The target is a PIN domain-containing protein from Cyanophyceae, or possibly one domain of it: MKVIIDTNVLIAANGRDCPQVTPKCQLRTGQYLRDIKENGIIVIDNQWLILKEYRNKVNQTGQPGIGDAFLKWVLTNQTNSQRCQQVKIHPSEDNSFQEFPDDPQLKKFDPSDRKFVAVALAAQDCPPIINAVDSDWAEFYEALTIYGISIEFLCGEIVSPQTTQAQVPNPP

The starting binder is a nanobody, numbered sequentially along its chain: QVQLVESGGGLVRTGGSLRLSCAASGSDLRYLKFKWYRQAPGLQREWIATILVNGFVNYASSVEGRFTGSRENEETVYLYLNNLEPEDTAVYYCEVMVARTRERYWGQGTQVTVSS

Here is the predicted structure of the unmutated complex.
Amino acid sequence: MKVIIDTNVLIAANGRDCPQVTPKCQLRTGQYLRDIKENGIIVIDNQWLILKEYRNKVNQTGQPGIGDAFLKWVLTNQTNSQRCQQVKIHPSEDNSFQEFPDDPQLKKFDPSDRKFVAVALAAQDCPPIINAVDSDWAEFYEALTIYGISIEFLCGEIVSPQTTQAQVPNPP
Amino acid sequence: QVQLVESGGGLVRTGGSLRLSCAASGSDLRYLKFKWYRQAPGLQREWIATILVNGFVNYASSVEGRFTGSRENEETVYLYLNNLEPEDTAVYYCEVMVARTRERYWGQGTQVTVSS
């Protein structure tokens, strides 16, 4: 099970800094991170872009949560190719990436999240991007799936009324 | 259903150049992601390049700087092989993924032989 994990999954699994995270969401994200840690492969960039974001946003004072434990596991295993796949991506202007689609429907997609998309597109098998709950990812879901991006939302069923990957993008 | 045809292989001397092509045909040929692989006899298949839907190309370190991928149009890509060495002798394969369905298709390959 090879996946790209958005930072909000680690944050949701810790629970305390996310007032929109329900106990069910915290439990679901925590179970998912344990499953990846036991039997999965995390996919990240090889330039510390994803890991730096994890460290900056998941660092909590107090007792370590499941998200903190997962981050420690990634940091410990980042050079182990059986547990962590590192992918080269190519930064471009405007805090974007050469791999990120030049599509008008994606022009407003948050630049801080584009590294996850770039990694997915650069990876050999385009692994899914795992999210907790995020209206920004949901808003751009259809435009991203045109390019073969798979997005899974662990905390809710509101992402898309259609679950197929066969939708054709609207023309610009 | 997508079919792939690779072409452009052949025999060249060390230092020579070739242009490989991969052309997709069939239904629903929009938003195609192409990959080039090669396999020498007795070795594992090696990824060489990925040509994204937007035309950007990622290369394996073993060929970066010598090989250049490009997208001619939605269904046709090239791989320019420059400064060829005998170690580049292999069957070169094209894979396409239809991005919307994530279905993958393979070609039969084209032989590249580099003589000393």
């Amino acid at each position: 099970m090879k996946v790209i994990i958005d930072t909000n999954v680690l944050i949701a699994a810790n629970g305390r800094d996310c007032p929109q995270v329900t106990p069910k969401c915290q439990l679901r994200t925590g179970q998912y991170l344990r499953d990846i840690k036991e039997n999965g492969i995390i996919v990240i960039d090889n330039q510390w872009l994803i890991l730096k974001e994890y460290r900056n946003k998941v660092n909590q004072t107090g007792q370590p949560g499941i998200g903190d434990a997962f981050l420690k596991w990634v940091l410990t295993n980042q050079t182990n190719s059986q547990r962590c796949q590192q992918v080269k991506i190519h930064p471009s202007e405007d805090n974007s990436f050469q791999e990120f689609p030049d599509d008008p429907q994606l022009k407003k997609f948050d630049p801080s999240d584009r590294k996850f998309v770039a990694v997915a597109l650069a990876a050999q098998d385009c692994p899914p991007i795992i999210n907790a709950v995020d209206s920004d990812w949901a808003e751009f879901y259809e435009a991203l799936t045109i390019y073969g991006i798979s997005i899974e939302f662990l905390c809710g069923e509101i992402v898309s009324p259609q679950t197929t990957q066969a939708q054709v993008p609207n023309p610009p | 259903q997508v079919q792939l045809v690779e072409s452009g292989g052949g025999l060249v001397r060390t230092g020579g150049s070739l242009r490989l092509s991969c052309a997709a045909s069939g239904s629903d040929l929009r938003y195609l992601k192409f990959k080039w692989y090669r396999q020498a006899p007795g070795l594992q298949r090696e990824w060489i390049a990925t040509i994204l839907v937007n035309g950007f190309v990622n290369y394996a370190s073993s060929v970066e700087g010598r090989f250049t991928g490009s997208r001619e149009n939605e269904e046709t890509v090239y791989l320019y092989l420059n400064n060829l060495e005998p170690e580049d002798t292999a069957v070169y394969y094209c894979e396409v993924m239809v991005a919307r369905t994530r279905e993958r298709y393979w070609g039969q390959g084209t032989q590249v032989t580099v003589s000393s």

At the site, the target's I146 and Y147 form a largely nonpolar helical patch, met by the binder's Y31, V53 and A99. The binder's CDR2 lies against the target's H90, Q98, E99 and L121, while its K33, K35 and R102 hydrogen-bond to the target's backbone. All structures and changes in binding here come from computation, not measurement. Each mutant is made from the best design so far, the incumbent, and compared with it.

## Histidine at 102

What does R102H do in CDR3?

It is predicted to be beneficial. R102 hydrogen-bonds to the backbone of the target's C126 and G148. Histidine gives up C126 but keeps the G148 bond and also rests against that glycine, which may suit a compact ring better than a long, flexible chain. The binder's K35 trades packing on the target's Q124 for a further hydrogen bond to it. This mutant becomes the incumbent.

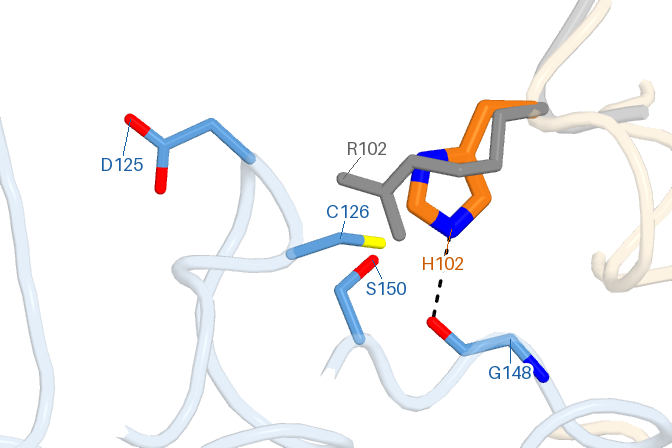
R102H beside the target's C126, G148 and S150, with the old side chain gray, the new one orange and target residues blue. These views use one predicted model apiece and draw its polar contacts as dashes; the text counts only contacts that most of the models share.

## Smaller residues at 52 and 102

How does L52A fare together with H102T?

The mutant scores far below the incumbent and has no reliable pose. In CDR2, L52 lies against the target's E99, and alanine has much less surface to offer. Threonine removes the ring that sits on the target's G148. Either loss could be responsible, and both residues stay as they were.

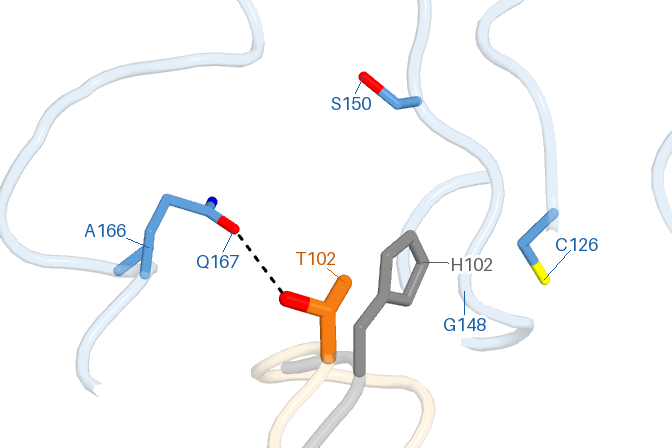
H102T near the target's C126, G148 and S150.

## Polar residues at 52 and 100

What happens with L52D and R100S?

By the model, this mutant is much less likely to bind, and it cannot be placed with confidence. Aspartate would put a negative charge beside the target's E99, a plausible source of repulsion. The binder's R100, in CDR3, only grazes the target's E142, T145 and I146, but serine's share of the damage is unknown. Neither mutation is kept.

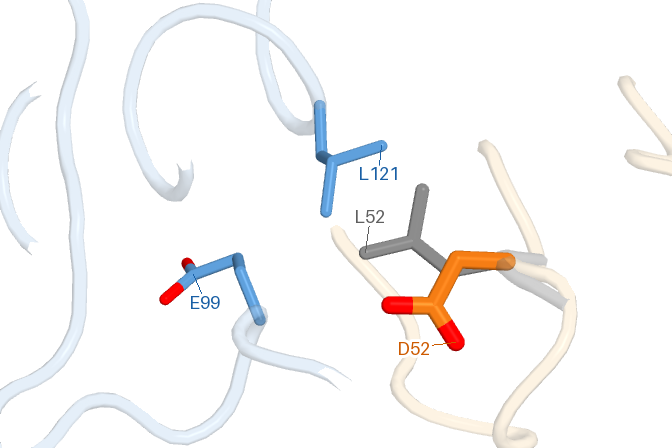
L52D by the target's E99 and L121, with the mutant laid onto the earlier design's pose.

## Leucine at 53

What comes of V53L in CDR2?

It is predicted to be severely damaging, so valine stays. V53 sits against the target's Y147, whereas the mutant finds no dependable pose. Leucine is also hydrophobic, but it is longer and branches farther from the backbone, which suggests that shape matters here.

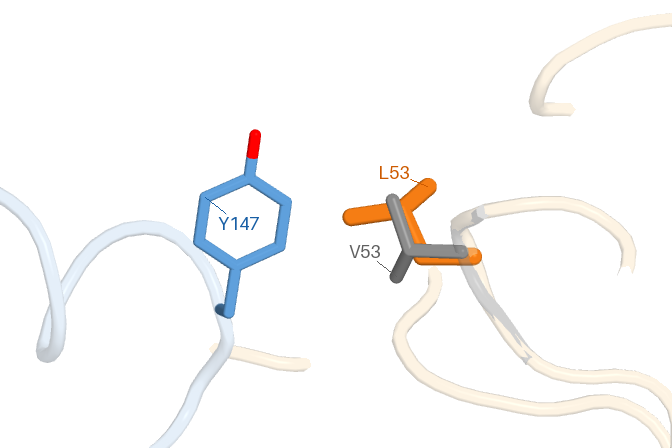
V53L next to the target's Y147.

## Phenylalanine at 31, threonine at 100

How does the binder respond to Y31F with R100T?

The pair is predicted to be strongly deleterious and is dropped. Y31, in CDR1, lies across the target's I146 and Y147, and phenylalanine keeps the ring without its hydroxyl. Threonine removes arginine's charge and its reach toward the target's E142. With no trustworthy pose, the contacts cannot say which matters.

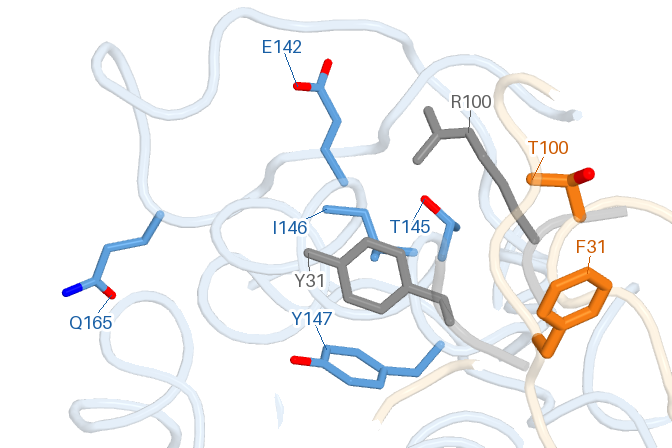
R100T and Y31F with the target's E142, T145, I146 and Y147.

## Arginine at 31, serine at 100

What about Y31R combined with R100S?

This mutant scores far below the incumbent, which remains in place. Its position on the target is uncertain. A flexible, charged arginine is probably a poor substitute for a ring on the target's I146 and Y147, although the loss of the binder's R100 may also contribute.

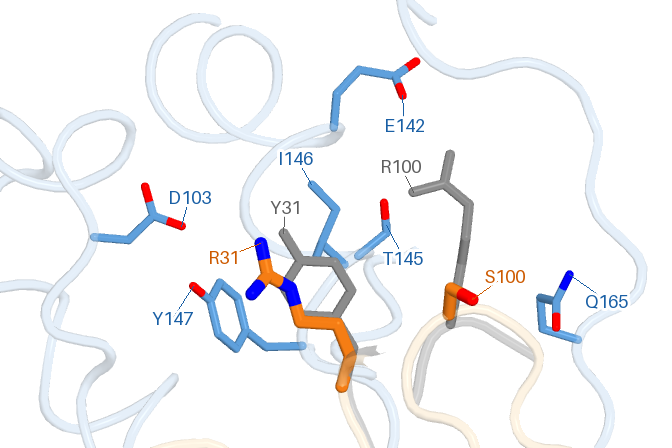
Y31R and R100S among the target's D103, E142, I146 and Y147.

## Isoleucine at 33, tyrosine at 100

What is the effect of K33I and R100Y together?

The model makes this mutant more likely to bind, and it takes over as incumbent. Where R100 only brushed the target, tyrosine packs against the target's I146, a natural partner for a ring. In CDR1, isoleucine gives up K33's hydrogen bond to the backbone of the target's L121 and just reaches its Y147. The pose shifts, and the binder's K35 loses its added bond to the target's Q124. Better cover of the nonpolar patch may outweigh those losses, but neither mutation can be credited alone.

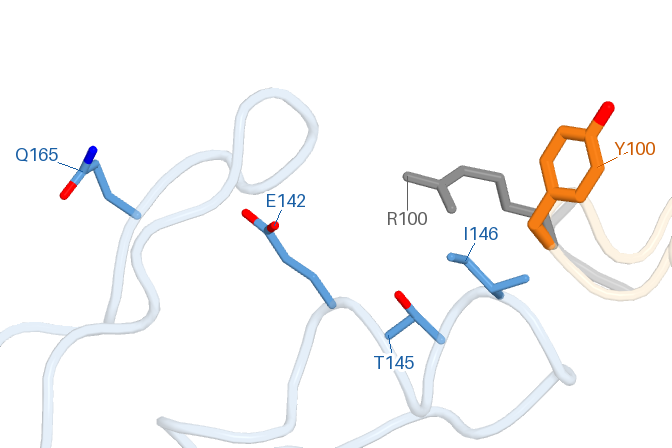
R100Y beside the target's E142, T145 and I146.

## Phenylalanines at 31 and 100

What follows from Y31F plus Y100F?

The mutant scores below the incumbent, so both tyrosines stay. F31 still covers the target's I146 and Y147, and F100 keeps the contact with its I146 while adding T145. These contacts do not explain the drop, though at least one of the hydroxyls appears to be useful.

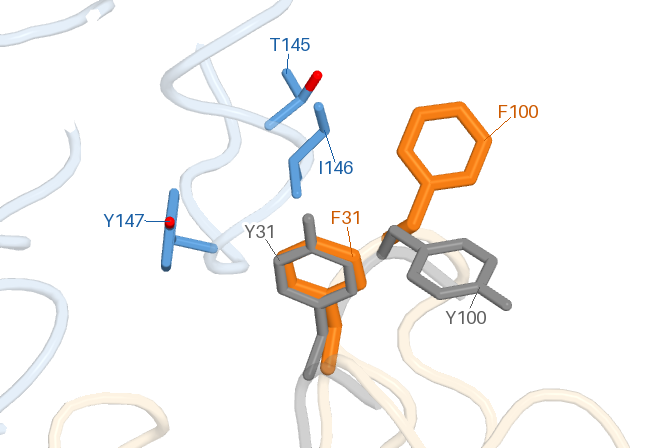
Y31F and Y100F with the target's T145, I146 and Y147.

## Tyrosine at 52

How does L52Y turn out?

It is predicted to be highly damaging and is discarded. Leucine touches both E99 and L121 of the target, whereas tyrosine keeps only L121. The binder's W47 gains a hydrogen bond to the target's Q124, but its N58 loses the bond to the target's H90, and its E64 loses a salt bridge with the target's K88. The larger ring may push this flank out of register.

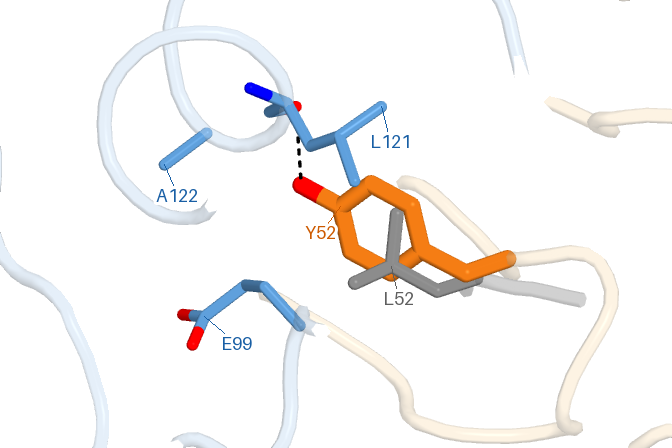
L52Y near the target's E99, L121 and A122.

## Tryptophan at 56

What does F56W bring to CDR2?

The mutant is far less likely to bind, by the model. Tryptophan rests on the target's H90, Q98 and E99, as phenylalanine does, and adds a hydrogen bond to E99. However, the binder's N58 loses its bond to the target's H90, perhaps because of the extra bulk nearby. An added bond does not guarantee a predicted gain, and F56 is retained.

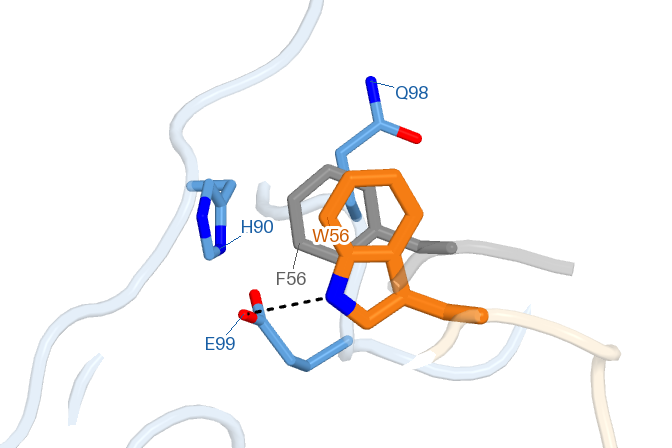
F56W against the target's H90, Q98 and E99.

## Glutamine at 35

Where does K35Q leave the design?

It is predicted to be advantageous and gives the new incumbent. Glutamine, at the end of CDR1, preserves lysine's hydrogen bond to the backbone of the target's Q124 and also packs against that residue. A neutral amide may be easier to enclose in an interface than a charged amine. Farther away, the binder's R30 gains a bond to the backbone of the target's V168.

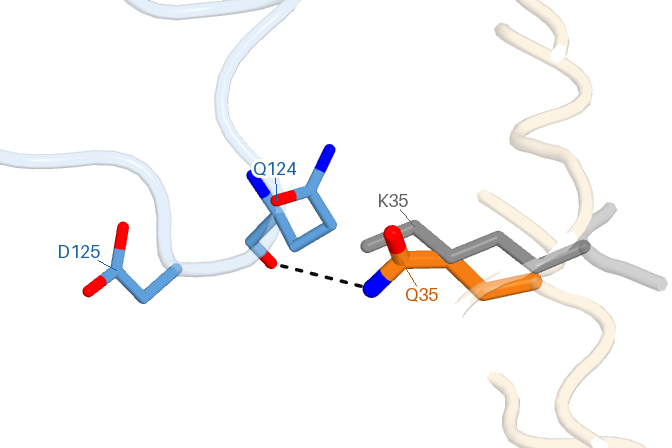
K35Q beside the target's Q124 and D125.

## Arginine at 54

What happens in CDR2 with N54R?

The mutant scores far below the incumbent and is set aside. N54 hydrogen-bonds to the backbone of the target's Q98 and F100, while arginine leaves that loop to lie on the target's Y147. The binder's N58 picks up the target's A122, but its R30 and Y31 lose their backbone bonds to the target's V168 and N170, and Y31 comes off Y147. The long side chain seems both to miss the loop and to displace CDR1.

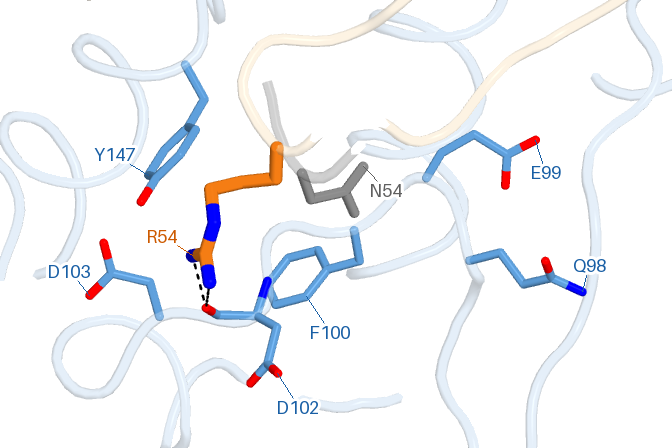
N54R with the target's Q98, F100 and Y147.

## Tryptophan at 52

What is the result of L52W?

It is predicted to be very deleterious, and leucine remains. The leucine's fit against the target's E99 and L121 gives way to no credible pose at all. As with tyrosine, the ring is probably too large for the space.

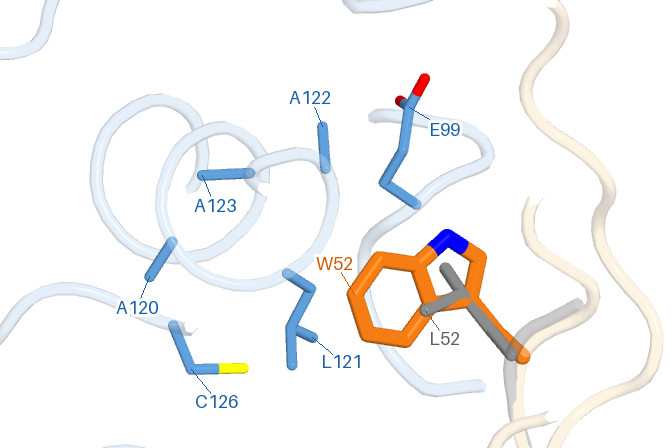
L52W among the target's E99, L121, A122 and A123.

## Glutamine at 56, lysine at 104

How do F56Q and R104K fare as a pair?

The model finds the mutant less likely to bind, so neither is carried forward. Q56 exchanges the ring's packing on the target's H90, Q98 and E99 for backbone bonds to its Q98, F100 and D102 and contact with its P101. In CDR3, K104 loses arginine's bond to the backbone of the target's Q124 and merely skims D125.

The pose shifts. The binder's I33 and L52 settle on the target's Y147, and its N54 bonds to the target's D102 backbone. Meanwhile its R30 and Y31 let go of the target's V168, and Y31 leaves Y147. The new contacts apparently fail to repay those lost.

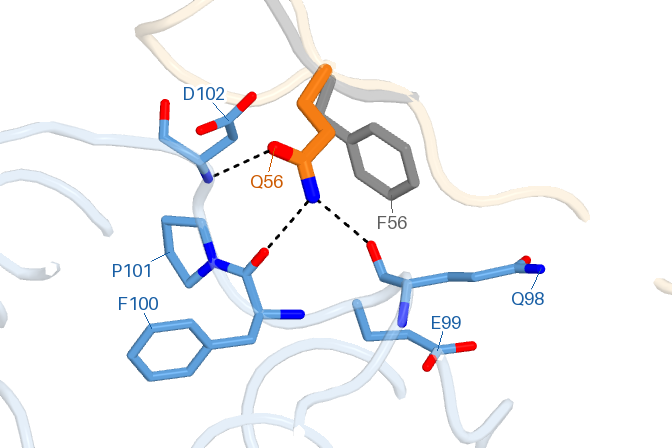
F56Q by the target's Q98, F100, P101 and D102, with the old binder laid onto the new pose.

## Asparagine at 52, phenylalanine at 100

What do L52N and Y100F do together?

Their combination is predicted to be badly damaging and is not adopted. Asparagine replaces leucine's packing on the target's E99 and L121 with a bond to the L121 backbone. F100 keeps the target's I146 but swaps its V168 for T145. The binder's N58 gains the target's A122, while its R30 and Y31 lose the target's V168 and Y31 loses Y147. Either mutation could be what unsettles CDR1.

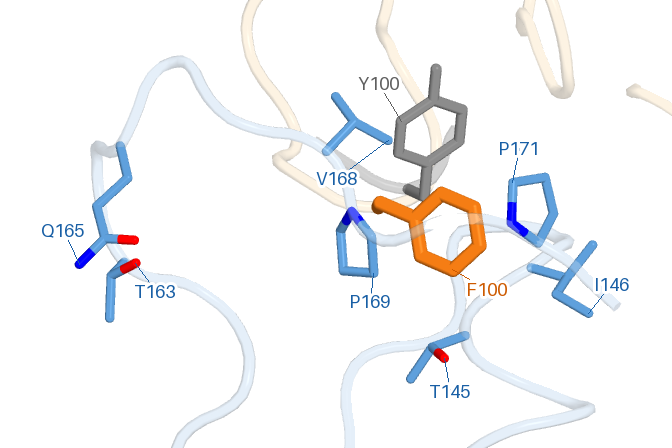
Y100F near the target's T145, I146 and V168.

## What this target wants

The best design carries K33I, K35Q, R100Y and R102H. It scores far above the start and has a confidently modelled interface: QVQLVESGGGLVRTGGSLRLSCAASGSDLRYLIFQWYRQAPGLQREWIATILVNGFVNYASSVEGRFTGSRENEETVYLYLNNLEPEDTAVYYCEVMVAYTHERYWGQGTQVTVSS

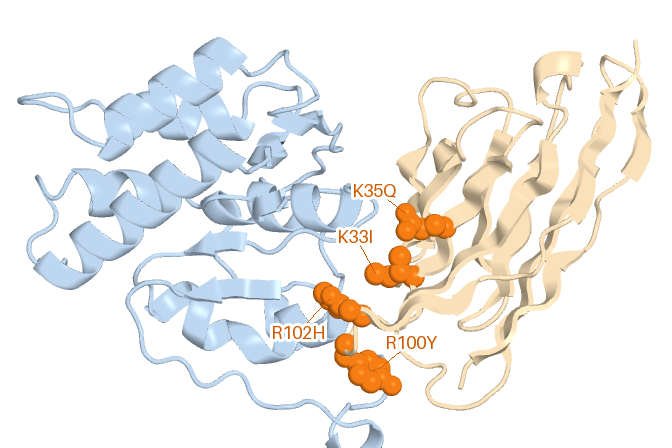
The final complex, with the target pale blue, the binder pale orange and side chains that differ from the start as orange spheres.

The predictions favor covering the target's I146 and Y147 with the binder's Y31, V53, A99 and Y100. Both tyrosines also reach the target's V168, in a C-terminal stretch whose backbone bonds to the binder's R30 and Y31. The support for Y100 and I33 is joint, since they arrive together.

In CDR2, the predictions favor close fit: leucine at 52 against the target's E99 and L121, phenylalanine at 56 on its H90, Q98 and E99, and asparagines at 54 and 58 bonding to its Q98 and F100 backbone and to H90, respectively. Elsewhere they favor polar side chains that can both pack and bond to backbone, namely glutamine at 35 on the target's Q124 and histidine at 102 on its G148. The binder's W47 and R104 also hold the target's Q124.

The clearest thing to avoid is extra bulk in CDR2, where every enlargement tried alone, at 52, 53, 54 or 56, is predicted to be strongly damaging. Small or polar residues at 52 and replacements for either tyrosine also fare poorly in the model, though that evidence comes only from paired mutations.